# Reading a nanobody interface with ribosomal protein uL29

The target, large ribosomal subunit protein uL29 from Gammaproteobacteria: MKKAEIKALTEKTVDELQAQLLELKESQFKLRIRHKTGQLEQTHEVREVRRDIARIKHALGAKTQVS

The starting nanobody (VHH): EVQLLESGGGLVQAGDSLRLSCAASGRTRLLSVVGWFRQAPGKEREFVAAINWASGDTYYADSVKGRFTISRDNAKNTVYLQMNSLKPEDTAIYYCAAAGVLLLSLIRDPEFYKYWGQGTQVTVSS

Modelled complex:
Amino acid sequence: MKKAEIKALTEKTVDELQAQLLELKESQFKLRIRHKTGQLEQTHEVREVRRDIARIKHALGAKTQVS
Amino acid sequence: EVQLLESGGGLVQAGDSLRLSCAASGRTRLLSVVGWFRQAPGKEREFVAAINWASGDTYYADSVKGRFTISRDNAKNTVYLQMNSLKPEDTAIYYCAAAGVLLLSLIRDPEFYKYWGQGTQVTVSS
Repeated sequence: MKKAEIKALTEKTVDELQAQLLELKESQFKLRIRHKTGQLEQTHEVREVRRDIARIKHALGAKTQVS
Repeated sequence: EVQLLESGGGLVQAGDSLRLSCAASGRTRLLSVVGWFRQAPGKEREFVAAINWASGDTYYADSVKGRFTISRDNAKNTVYLQMNSLKPEDTAIYYCAAAGVLLLSLIRDPEFYKYWGQGTQVTVSS
């Protein structure tokens, strides 16, 4: 995820962030399968997806924080 | 939820040009990639082209490089596929597809895409 896209996360609604998180998790599963079977040429994307999932979870936490 | 609607298909002669349109509606802020796939009778769905929804970066199947151009008009939430120098081998149902995640490792995989149009028939006669 590029720097501008990361900044834009604060502008997304909870519903939009949850939809994006679900899609990232599904993509992560597919990347991991390809990596395990030696079919993944762009292996850095496994790390990038993991980082993007963490970013979305952080943005969700900031918006759904209950005190 | 995103809805995709293709248009612009038809019957043309070999060597002709045709432009397909894909109008996106609904929650288009969820989109990261929009692409085109095609399916000829008796074959599996084949990647044609994709465009990064935000940056406009483009990606093409080798079989269409130099002949097809994907573009976008974000004001109209519409993606175009300009198909030049059409061949009978290009005959297929063309599908617009979209996803909320862009990963180069998965961009050619139809299972990666979450939202699909109904398809538009392109027929190229010799």

Residues are numbered sequentially along each chain, not by an antibody scheme. All structures and binding effects here were computed, not measured, and may be mistaken.

The site was largely helical and rich in charge. In CDR1, the binder's Arg27 and Arg29 formed salt bridges with target Glu16. CDR3 reached the target's Glu23, Glu26, Arg34 and Glu45, and its Leu106 rested against target Ser27, Lys30, Leu31 and Arg34.

## 1. R27K + G100L + L106S

This candidate was computed to be unfavorable against the starting design, which remained the running best. It could not be placed reliably on the target, so its contacts were unknown. Serine lacks the nonpolar bulk that binder Leu106 had laid against target Leu31 and its neighbors, a possible but unisolated cause.

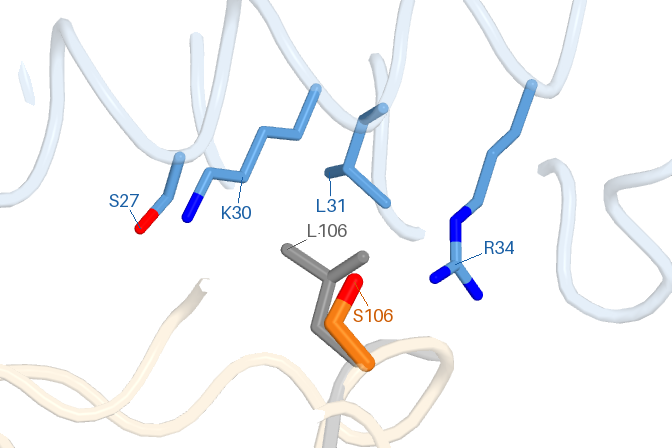
L106S overlaid on the earlier pose near target Ser27, Lys30, Leu31 and Arg34, with the old side chain gray, the new one orange and target residues blue. These views use one predicted model apiece and draw its polar contacts as dashes; the discussion ignores those that don't recur across predictions.

## 2. R29Q + L104T + K114H

The modelled interaction got weaker. Binder Gln29 offered target Glu16 a hydrogen bond in place of a salt bridge, and His114 lost the salt bridge to target Glu26. Binder Thr104 preserved leucine's contacts with target Gln42 and Glu45, making the lost charge pairs the likelier explanation.

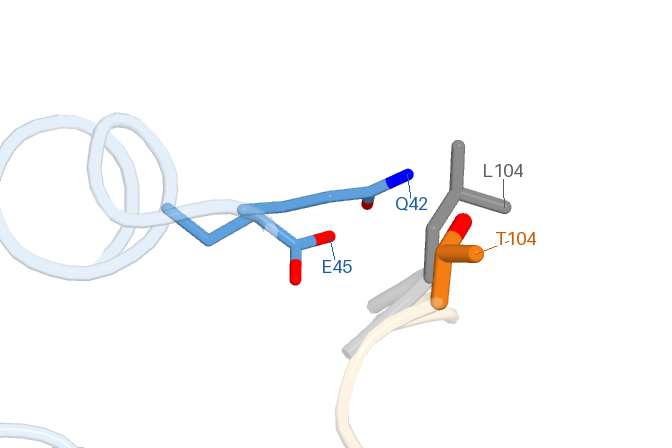
L104T beside target Gln42 and Glu45.

## 3. L106M + D109Y

By the score, this pair was inferior to the running best. Binder Met106 retained only target Leu31 from leucine's broad patch. Neutral Tyr109 merely grazed target Arg34, with which aspartate had formed a salt bridge. Either loss could have mattered.

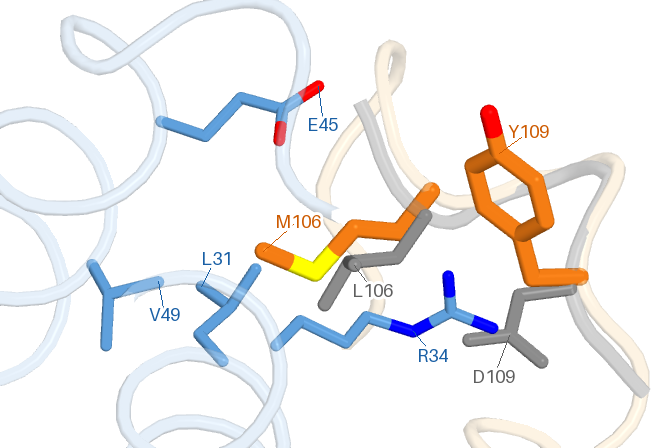
L106M + D109Y with target Leu31, Arg34, Glu45 and Val49, the old binder overlaid on the new pose.

## 4. L30E + L104F

The score was essentially unchanged, and the running best stayed. Binder Glu30 kept contact with target Glu16 and added Ala19 and a backbone hydrogen bond to Gln20. Binder Phe104 gave up target Gln42 and Glu45, only brushing Lys2. Gains in CDR1 may have offset losses in CDR3.

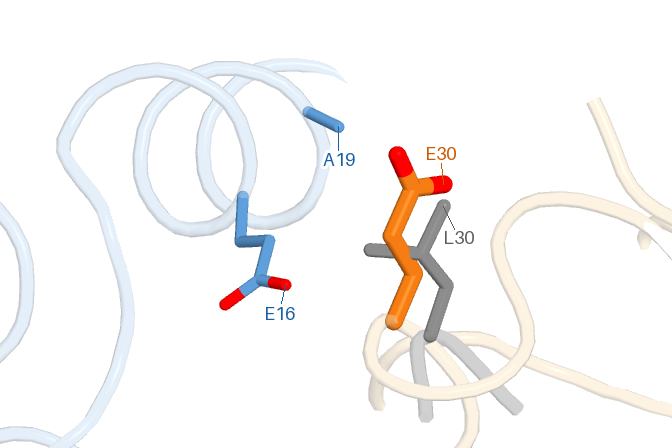
L30E beside target Glu16 and Ala19.

## 5. R29N + A99F

These replacements were computed to be unfavorable. Binder Asn29 hydrogen-bonded to target Lys12 and Glu16 but could not keep the salt bridge. Phe99, like alanine, hardly reached target Glu23. The pose also shifted, taking binder Leu103 off target Leu31 and Glu45, which obscured the cause.

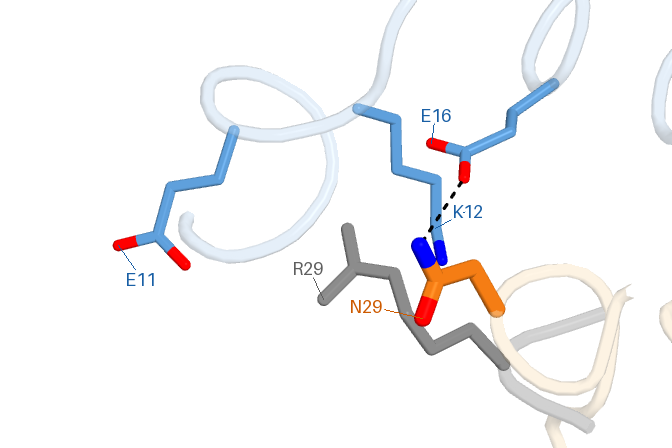
R29N among target Glu11, Lys12 and Glu16.

## 6. G100L + L102F

The modelled interaction got stronger, and this candidate became the running best. Binder Leu100 kept glycine's backbone hydrogen bond to target Glu23 while adding packing against Ala19 and Glu23. Even a charged residue offers nonpolar carbons to lean on. Binder position 102 had no lasting contact before or after, so Leu100 was the more visible explanation, though it was not tested alone.

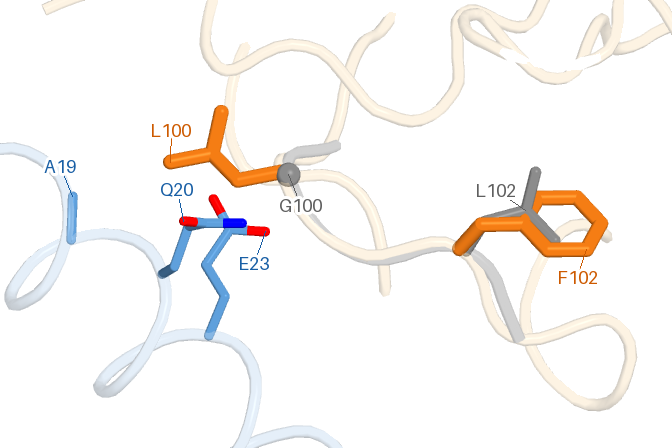
G100L + L102F near target Ala19, Gln20 and Glu23.

## 7. R29K + L30V + L100G

This combination was inferior by the score. Binder Lys29 and Val30 both lost hold of target Glu16, so positive charge alone did not preserve arginine's salt bridge. Returning binder position 100 to glycine kept the backbone hydrogen bond but removed the packing on target Ala19 and Glu23.

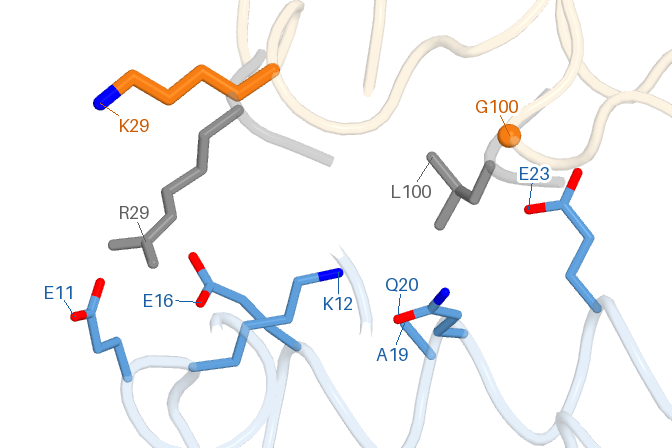
L100G + R29K with target Glu11, Lys12, Glu16, Ala19, Gln20 and Glu23.

## 8. S55D + A99G + L104G

Computed to be favorable, all three replacements were carried forward. In CDR2, Asp55 formed a salt bridge with target Lys2, where serine had made no steady contact. The pose shifted, and binder Asp57 also paired with Lys2 while Ser32 hydrogen-bonded to target Glu5.

Binder Gly99 still only skimmed target Glu23, and Gly104 surrendered leucine's contacts with target Gln42 and Glu45, apart from a light touch on the latter. The glycines may have let CDR3 settle differently, but no replacement could be credited individually.

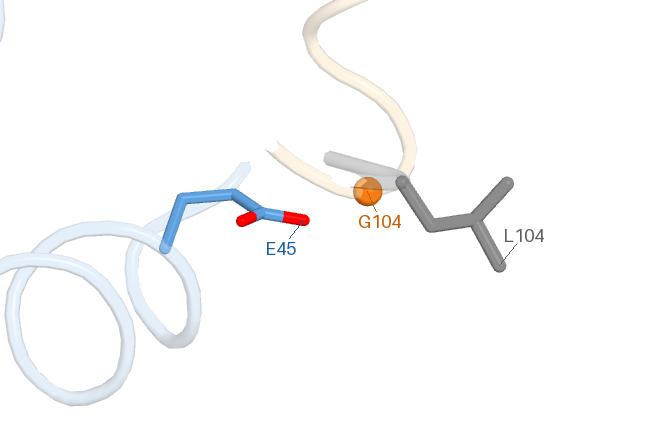
L104G near target Glu45, the old binder overlaid on the new pose.

## 9. D57N + G99Y

Here the modelled interaction weakened. Asparagine resembles aspartate in shape but lacks its charge, and binder Asn57 lost the salt bridge to target Lys2. Binder Tyr99 added bulk without engaging target Glu23 any more than glycine had.

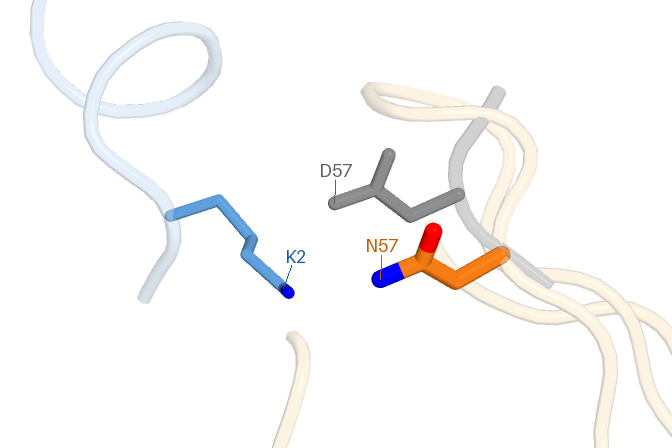
D57N beside target Lys2.

## 10. W53L + G99L

This pair was superior by the score and became the running best. Binder Leu99 packed against target Glu23, which alanine, glycine and the aromatic residues had scarcely touched, suggesting that a branched aliphatic shape fitted better. Neither tryptophan nor leucine at binder position 53 made steady contact, though an indirect contribution remained possible.

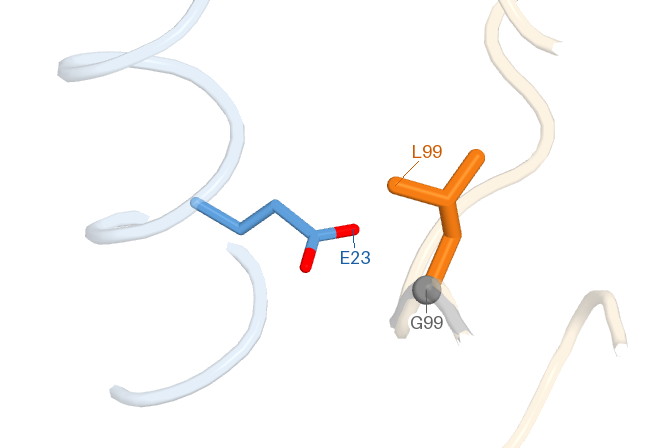
G99L beside target Glu23.

## 11. V101T + F112W

The change was computed to be unfavorable. Binder Thr101 still touched target Met1 and Leu24 but exchanged packing on Gln20 for a hydrogen bond. Trp112 covered the same target patch as phenylalanine: Ser27, Lys30, Leu31 and Arg34. A hydroxyl among nonpolar neighbors may have been costly, as may binder Leu99's loss of contact with target Glu23.

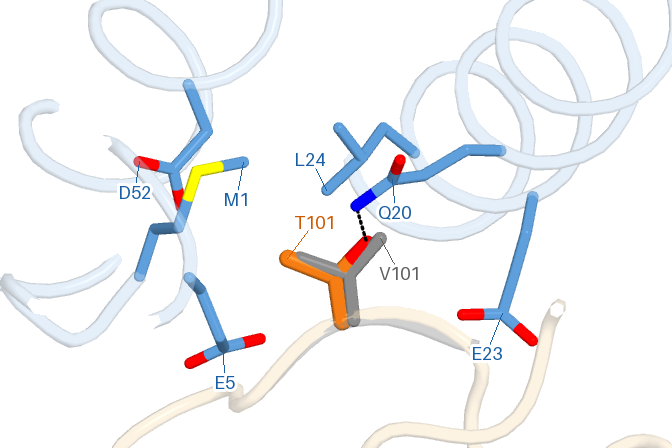
V101T among target Met1, Glu5, Gln20, Glu23, Leu24 and Asp52.

## 12. G104R + K114R

A weaker modelled interaction followed. Binder Arg104 found no stable partner, and neighboring Ser105 lost its backbone hydrogen bond to target Glu45. Arg114 only brushed target Leu22 and Glu26, losing lysine's salt bridge. As at binder position 29, the two basic residues did not appear interchangeable.

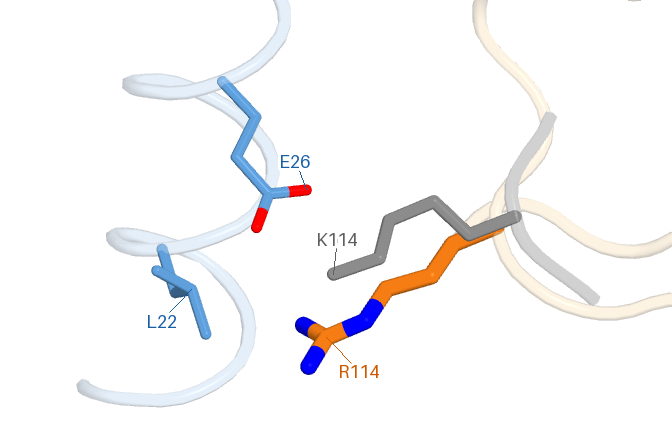
K114R near target Leu22 and Glu26.

## 13. D55P + Y59F + L100A

This candidate was far inferior by the score. Binder Pro55 touched target Lys2 and Glu5 but offered no salt bridge, while Phe59 lacked the hydroxyl that had hydrogen-bonded to Lys2. Binder Ala100 kept its backbone hydrogen bonds but no longer reached target Ala19. Weakening two regions together may explain the large drop.

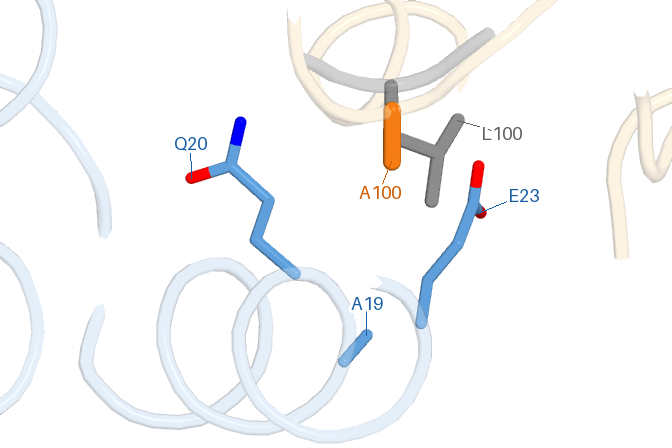
L100A beside target Ala19, Gln20 and Glu23.

## 14. L99K + S105P

Together these were computed to be unfavorable. Binder Lys99 replaced packing on target Glu23 with a salt bridge. Pro105, however, lacked serine's hydroxyl and backbone NH, and only packed against target Glu45. The lost hydrogen bonds may have outweighed any benefit of the new charge pair.

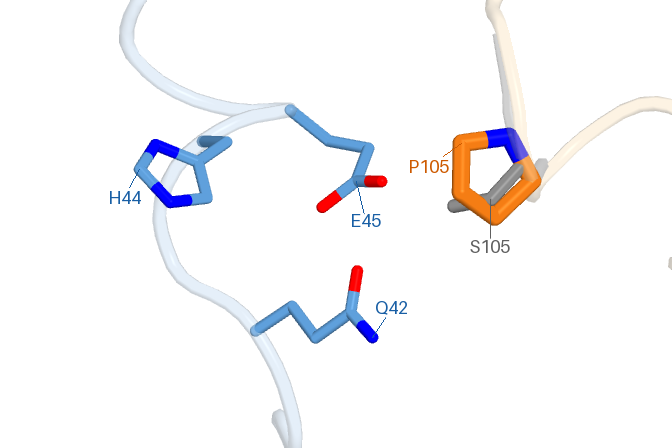
S105P near target Gln42, His44 and Glu45.

## 15. A54I + D55Q

The modelled interaction stayed about level, and neither replacement was kept. Binder Ile54 packed against target Ala4 and Glu5, which alanine had only grazed. Gln55 traded the salt bridge with target Lys2 for packing on Lys2 and Ala4 and a hydrogen bond to the Lys3 backbone. These gains apparently balanced the losses, including binder Tyr59's hydrogen bond to Lys2.

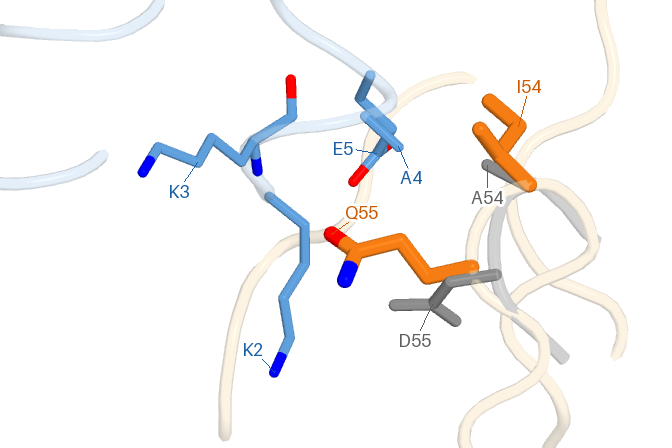
D55Q + A54I with target Lys2, Lys3, Ala4 and Glu5.

## 16. D57N + E111R

The score placed this candidate below the running best. Binder Asn57 again lost its salt bridge to target Lys2, and Asp55 and Tyr59 lost their bonds to it too. Binder Arg111 kept a backbone hydrogen bond to target Lys30 but put a positive charge beside Arg34, probably turning attraction into repulsion.

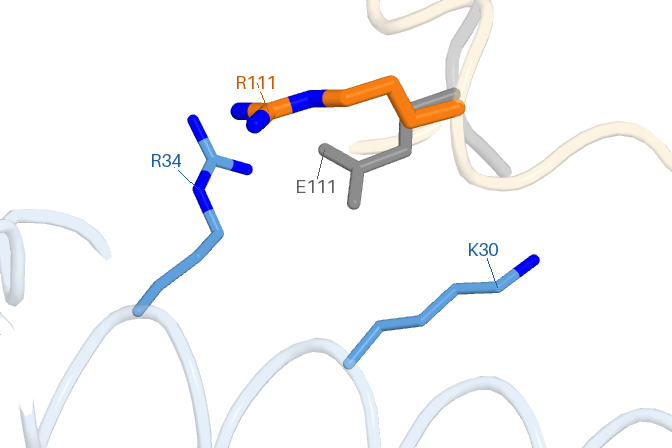
E111R beside target Lys30 and Arg34.

## What this target favored

The overall best was candidate 10, carrying W53L + S55D + A99L + G100L + L102F + L104G. It was far superior to the start by the score, with a confidently predicted interface.

Its sequence: EVQLLESGGGLVQAGDSLRLSCAASGRTRLLSVVGWFRQAPGKEREFVAAINLADGDTYYADSVKGRFTISRDNAKNTVYLQMNSLKPEDTAIYYCAALLVFLGSLIRDPEFYKYWGQGTQVTVSS

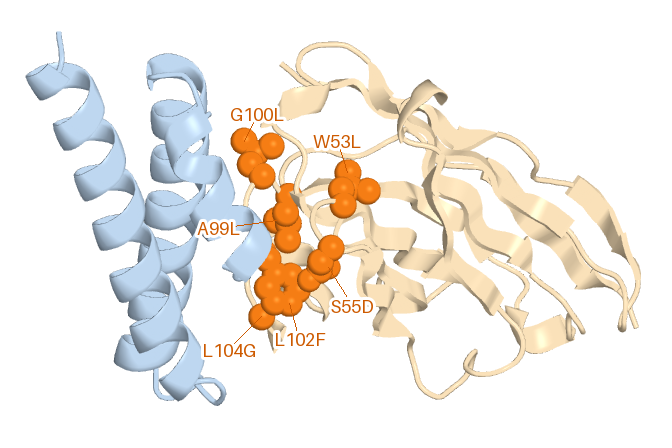
The final complex, with the target pale blue, the binder pale orange and side chains that differ from the start as orange spheres.

Because replacements came in groups, preferences at individual positions remained inferences. The predictions favored matched charges: binder Arg29 against target Glu16, Lys114 against Glu26, and Asp109 and Glu111 against Arg34. Target Lys2 suited binder Asp55 and Asp57, supported by the Tyr59 hydroxyl, although Gln55 was tolerated alongside Ile54.

They also favored nonpolar packing in CDR3. Binder Leu99, Leu100 and Val101 covered target Met1, Ala19, Gln20, Glu23 and Leu24, while Phe102 lay against Lys2. Binder Leu106 and Phe112 shared the surface around target Leu31. Binder Ser105 supplied hydrogen bonds to target Glu45, and neighboring position 104 needed no side chain in the final pose.

The predictions argued against positive charge beside target Arg34, proline at binder position 105, shrinking binder Leu100, and removing a salt bridge without compensating contacts, even through a swap as mild as lysine for arginine.